The target was a DUF3617 family protein from Sedimenticola, possibly a single domain of it. Its binding site was a methionine-rich face of β-strands, bordered by loops and a short stretch of helix.

Target sequence: MLYHLTLTTILLLLSVASHAEGIKLTPGKWQIEVTSSMSMMPQPIIKKLEECITADQLSPAELMKDTGSCKVSDINSSGNKLSWKMICKHHGGEMAGSGQFTSQGSQMNGQMEMAMDLSGQKLTILNKWSGKRMGPCN

Starting nanobody: QVQLQESGGGLVQPGGSLRLSCAASGSIFDYHLLGWYRQPPGKQREWVATILLGGNTLYADSVKGRFAISRDNAKNTVYLQMNDLKPEDTAVYYCNAFNPFRDSWGQGTQVTVSS

Co-folded model of the target and the binder:
Amino acid sequence: MLYHLTLTTILLLLSVASHAEGIKLTPGKWQIEVTSSMSMMPQPIIKKLEECITADQLSPAELMKDTGSCKVSDINSSGNKLSWKMICKHHGGEMAGSGQFTSQGSQMNGQMEMAMDLSGQKLTILNKWSGKRMGPCN
Amino acid sequence: QVQLQESGGGLVQPGGSLRLSCAASGSIFDYHLLGWYRQPPGKQREWVATILLGGNTLYADSVKGRFAISRDNAKNTVYLQMNDLKPEDTAVYYCNAFNPFRDSWGQGTQVTVSS
């Protein structure tokens, strides 16, 4: 659900990235499992998808460009690891969060966590994903 | 990215009711937060109501008890039932869908509360 949109965004962003160095990705056909949870949810939502990734790089700036109201900061890429922070001004308040992503040949893992206060209610959003490369896109 | 289309706005007298609809072109369950915002004449856009992915609802103080947000999974649609409308509720109402990677807005629908 949310995460095939996330992965689609990653694909689109990496294909046009031209500024900040990101982390290397291996193009190909990937199977990805995404787990989405948040406060007051009795159980997470798990979705499996297959995507053809044509990009060979991921950067948080490109990943977050479709959220208009979010600013990415503290981007750190070292070896096969990528981390960042973000602040979004939306819904009458602020959301603060962080992201992590690793890519190791035919495997990828990531997570993103955000916290917000909405109408006095403290909310936490957590997204996790893991992927395995299955081969070339055909 | 989801496309959002609002409908159901119009002119209504004080004390009246309206039901706004927000039809989504993609799954509304891709988004952690689904909500309604409004922009009164000459003012900044303000939050009205949110339905969380898990189903819980939250409201701005100014609309509590009068407005109800809901969703219809089969129709992929979010609703705002507005009762006991007041002149202060006059605004363009916007539907919003949010997750950490996507912040989608509709084009808005005008609600005018006037005697």

Residues are numbered sequentially along each chain, without an antibody numbering scheme. All structures and outcomes were computed by modelling and comparing the complexes, and none was measured. Each mutant was built on, and compared with, the best design so far, called the baseline.

## Mutant 1: D30E/F98R

The double replacement D30E/F98R ranked lower than the starting design and was dropped. In CDR3, F98 had packed against target M95, whereas arginine reached target M116 and hydrogen-bonded to the backbone of G92. In CDR1, the previously unengaged position 30 met target L2 and L5. The pose shifted, and binder P100 lost target M112. A charge may have suited the methionine surface poorly, though neither replacement was tested alone.

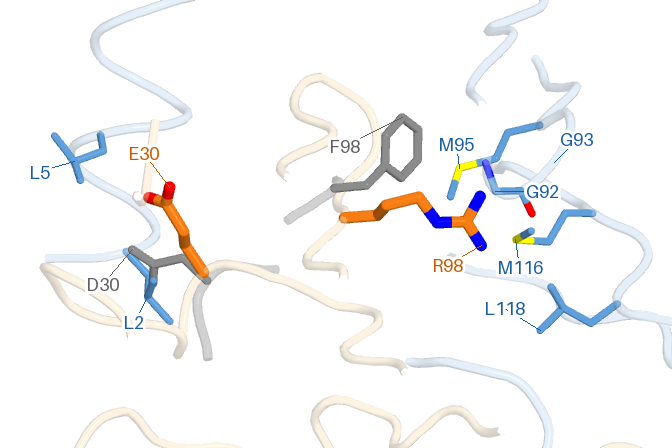
D30E/F98R near target L2, L5, G92, M95 and M116, with old side chains in gray, new ones in orange and target residues in blue. Dashes in these pictures mark polar contacts in a single prediction; a bond that most other predictions lack is treated as absent in the text.

## Mutant 2: H32N/L53D

H32N/L53D was predicted to bind better and became the baseline. In CDR1, asparagine kept the histidine's hydrogen bond to target S36 and added one to N127, which the histidine had only packed against. In CDR2, aspartate retained the leucine's contacts with target M41 and I45, reached M38 and formed a salt bridge with K47. Both replacements found polar partners beside the hydrophobic face, so either could have supplied the gain.

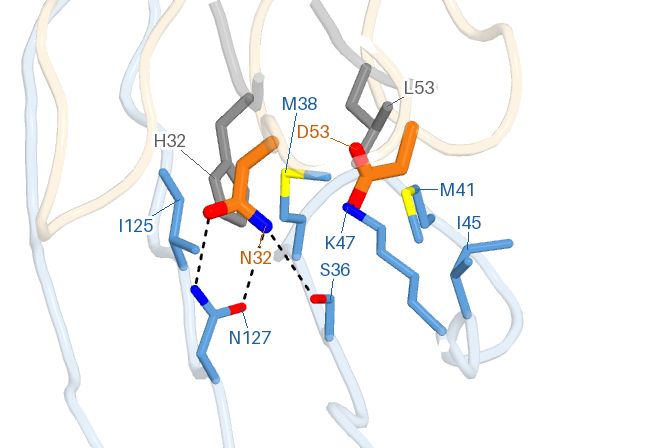
H32N/L53D with target S36, M38, M41, I45, K47 and N127.

## Mutant 3: F101T

Predicted affinity was higher with F101T, which was carried forward. The CDR3 phenylalanine had lain against target L63, M112 and W129, while threonine kept only M112. Lost contacts do not explain an improvement, but perhaps the smaller side chain let the loop settle more comfortably.

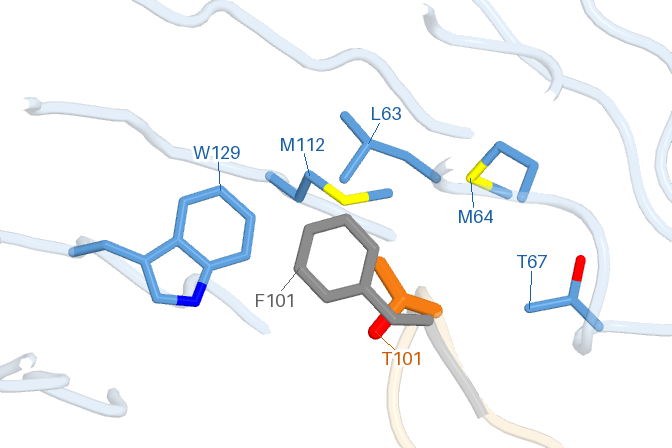
F101T beside target L63, M112 and W129.

## Mutant 4: Y31H/D53Y/R102K

Y31H/D53Y/R102K ranked far lower, leaving the baseline in place. Target K47 lost both its salt bridge to binder D53 and its hydrogen bond to the backbone of binder Y31, and the new Y53 packed only on target M41. In CDR3, lysine gave up the salt bridge R102 had made with target E51. The pose shifted as well, and the damage could not be assigned to any one replacement.

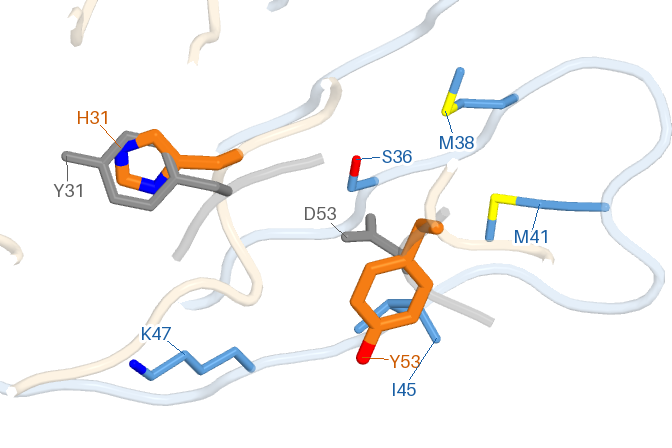
Y31H and D53Y near target M38, M41, I45 and K47.

## Mutant 5: N96L

On its own, N96L was computed to be strongly unfavorable and was discarded. The model could no longer place the nanobody reliably. N96, at the base of CDR3, had only grazed target H90 in this baseline, although the two were hydrogen-bonded in the starting design. A small polar side chain may have been needed to accommodate that histidine or to shape the loop.

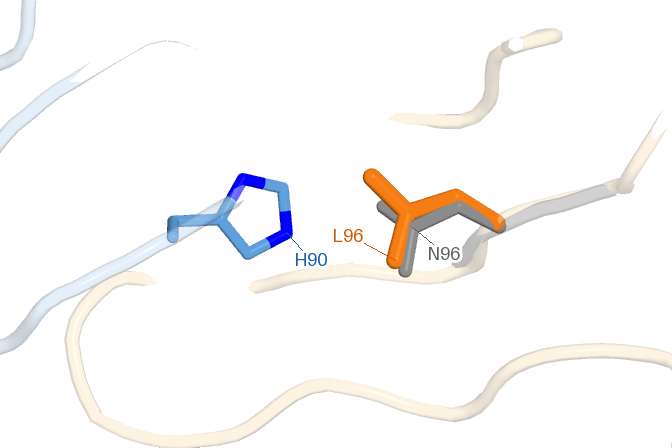
N96L beside target H90, with the mutant overlaid on the baseline pose.

## Mutant 6: F29S/N32K

With F29S/N32K, predicted affinity was much lower, and the baseline stood. No dependable pose emerged, so only the old contacts offered clues. Binder F29 had packed on target K47 and hydrogen-bonded to it through the backbone, while binder N32 had bridged target S36 and N127. Serine removed the ring, and lysine put a long cation close to hydrophobic target M38 and I125. Either might have unseated CDR1.

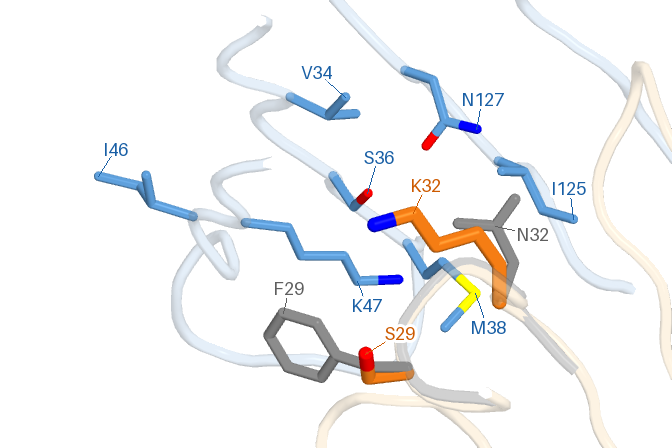
F29S/N32K overlaid on the baseline pose, near target S36, M38, K47, I125 and N127.

## Mutant 7: D53M

D53M ranked about level with the baseline and was not adopted. Methionine gave up the salt bridge to target K47 and the contact with M38, packing instead on S36 and I45. Binder N32 also lost its hydrogen bond to target S36. The charge at position 53 therefore appeared dispensable in this background.

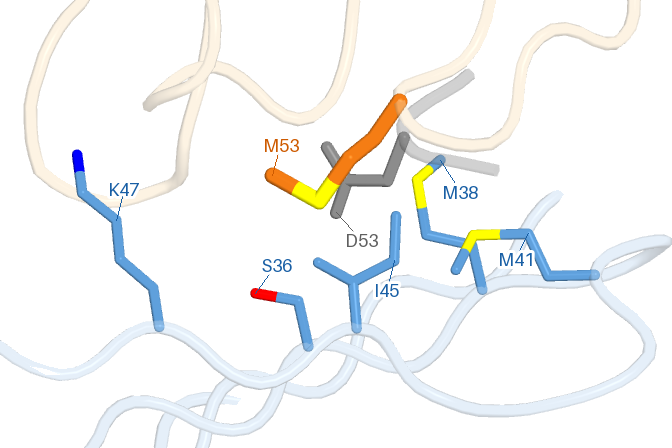
D53M among target S36, M38, I45 and K47.

## Mutant 8: N56Q

The CDR2 replacement N56Q ranked higher and joined the baseline. Asparagine had hardly reached target M40 and M41, but glutamine, one methylene longer, packed against M41. Binder L52 gained that methionine too, while binder D53 lost target M38. The extra reach probably helped CDR2 close onto this target loop without giving up a polar tip.

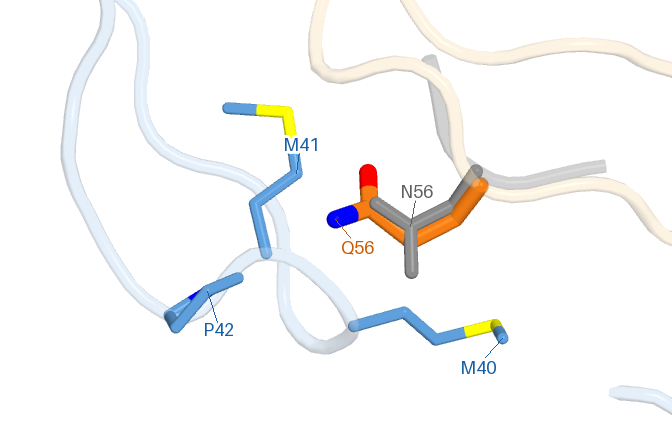
N56Q next to target M40, M41 and P42.

## Mutant 9: D53M with Q56 present

Tried on the updated baseline, D53M was predicted to bind worse and was set aside. Methionine exchanged the salt bridge with target K47 for broad packing on S36, M38, M41 and I45, and binder D30 took over the lysine. However, binder F29 lost its hold on target K47, and binder N32 its hydrogen bond to target S36. These CDR1 losses may have outweighed the added packing.

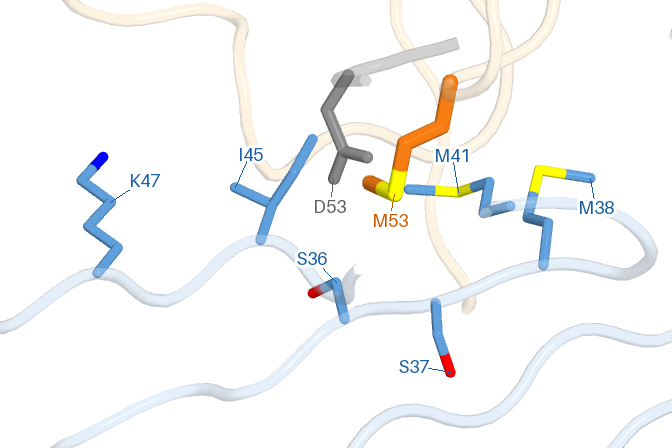
D53M with target S36, M38, M41, I45 and K47.

## Mutant 10: D30N/Y31L/L33G

The triple CDR1 replacement D30N/Y31L/L33G was computed to be unfavorable and was not kept. Binder L33 had nestled among target M38, M116, L123 and I125, and glycine left that hydrophobic patch unfilled. Position 31 lost its backbone hydrogen bond to target K47, while the new N30 picked up target V34. The missing leucine was a plausible main cause, though it was not isolated.

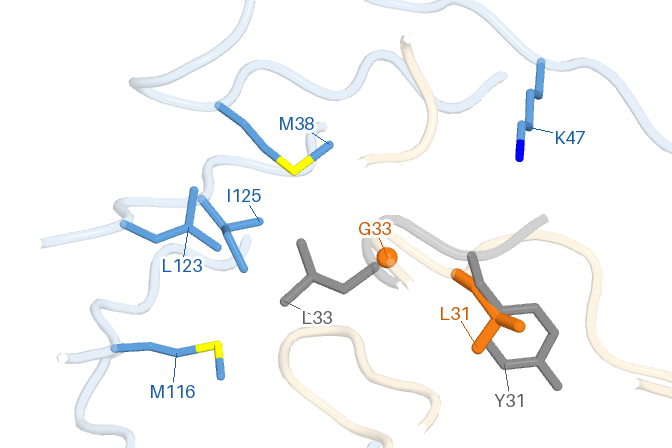
Y31L and L33G near target M38, K47, M116, L123 and I125.

## Mutant 11: L33I/L52E/F98Y

L33I/L52E/F98Y ranked far below the baseline and was abandoned. The model found no convincing way to dock it. All three original side chains had covered hydrophobic target surface: binder L33 on the patch just described, L52 on M38, M41 and L123, and F98 on M95, M114 and I125. A carboxylate at position 52 looked the poorest match, but the altered branching at 33 or the hydroxyl at 98 could have contributed.

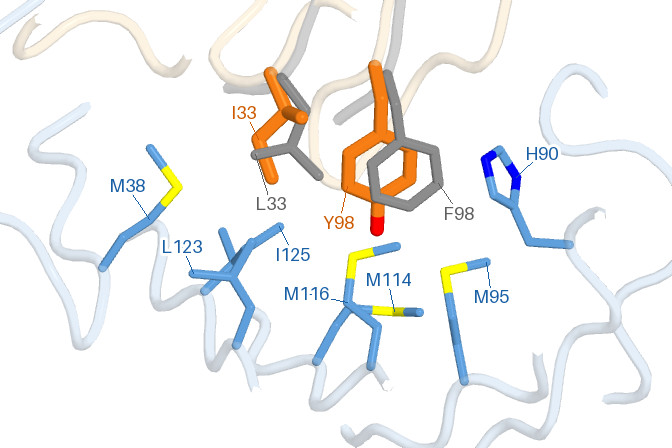
L33I and F98Y overlaid on the baseline pose, with target M38, M95, M114, M116, L123 and I125.

## Mutant 12: D53M/L58I/F98Y

Predicted affinity was higher for D53M/L58I/F98Y, and all three replacements entered the baseline. M53 again spread over target S36, M38, M41 and I45, leaving target K47 to pair with binder D30. In CDR2, I58 touched target M40 just as leucine had, while Y98 kept target M95 and I125 but lost M114.

Since D53M alone had ranked lower on the same baseline, the gain presumably depended on one or both companions, although their contacts did not show how. The result also suggested that tyrosine at 98 was not, by itself, what had undone mutant 11.

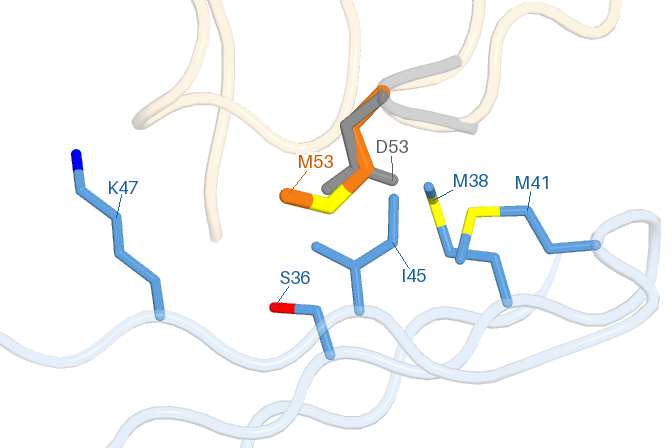
D53M, one of the three replacements, with target S36, M38, M41, I45 and K47.

## Mutant 13: N32E/T101F

N32E/T101F was predicted to bind much worse, so the baseline was retained. Glutamate hydrogen-bonded to target S36 as well as N127, and the restored phenylalanine regained target L63 and W129. Meanwhile, binder M53 lost target S36 and M41, and binder F29 lost target I45. The outcome agreed with the earlier preference for threonine at 101, and a charge beside target M38 and I125 may have added to the cost.

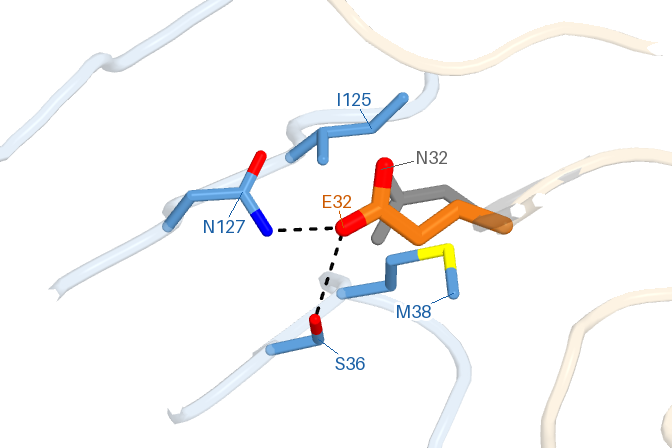
N32E among target S36, M38, I125 and N127.

## Mutant 14: I58K/T101S/R102K

The combination I58K/T101S/R102K ranked much lower and went no further. K58 left target M40 for L118 and Q121, hydrogen-bonding to the latter. Serine, lacking threonine's methyl group, only brushed target M112, and position 102 made little contact with either side chain. The two lost methionine contacts may have mattered more than the new hydrogen bond, though the replacements were not separated.

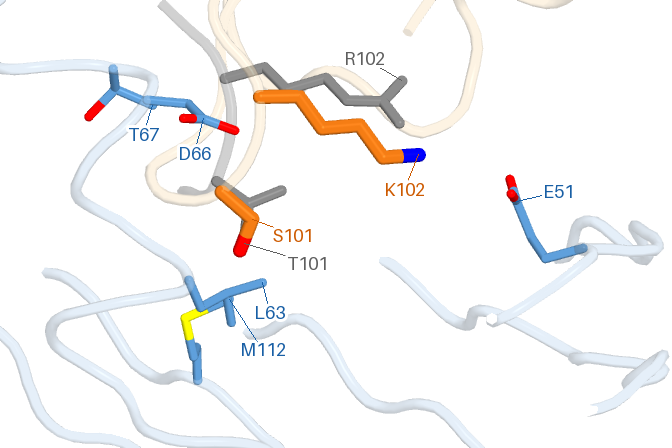
T101S and R102K near target E51, L63, D66, T67 and M112.

## Mutant 15: D30Y

D30Y left predicted affinity essentially unchanged and was not taken up. Tyrosine traded the salt bridge with target K47 for packing against K47 and L49, while binder F29 lost target I45. This edge of the site seemed to accept either an acid or an aromatic ring.

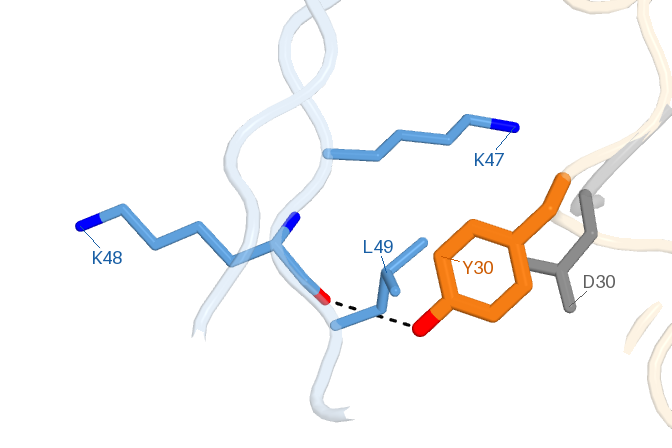
D30Y beside target K47, K48 and L49.

## What the predictions favored

The best design was mutant 12, which carried H32N/L53M/N56Q/L58I/F98Y/F101T relative to the start. It ranked far higher than the starting nanobody, and its interface was modelled with confidence.

Final nanobody: QVQLQESGGGLVQPGGSLRLSCAASGSIFDYNLLGWYRQPPGKQREWVATILMGGQTIYADSVKGRFAISRDNAKNTVYLQMNDLKPEDTAVYYCNAYNPTRDSWGQGTQVTVSS

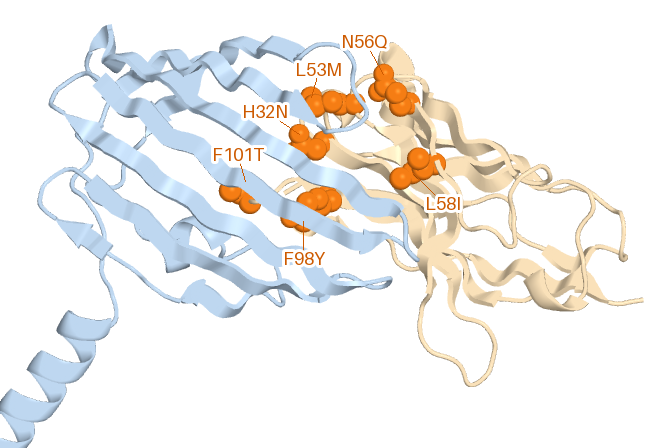
The final complex, with the target in pale blue, the nanobody in pale orange and side chains that differ from the start as orange spheres.

The predictions favored hydrophobic cover over the target's methionine-rich face. Binder L33 and L52 lay across target M38, M116 and L123, while binder Y98 and P100 covered target M95, M112, M114 and I125. Around the target's M40 and M41 loop, the preferred design used glutamine at binder position 56 and isoleucine at 58, with methionine at 53 paying off only in combination.

Compact, neutral polar side chains were favored at three binder positions: asparagine at 32 facing target N127, asparagine at 96 facing target H90, and threonine at 101 against target M112. Binder Y37 and D103 also hydrogen-bonded to target H90, and framework W47 packed on target L118, though none of the three was varied. Target K47 could pair with an acid at binder position 30 or 53, but neither salt bridge appeared essential.

The clearest things to avoid were leucine at binder position 96 and phenylalanine at 101, each compared directly with its polar alternative. Charges at 32, 52, 58 or 98 and glycine at 33 also appeared only in lower-ranking mutants, although always alongside other replacements.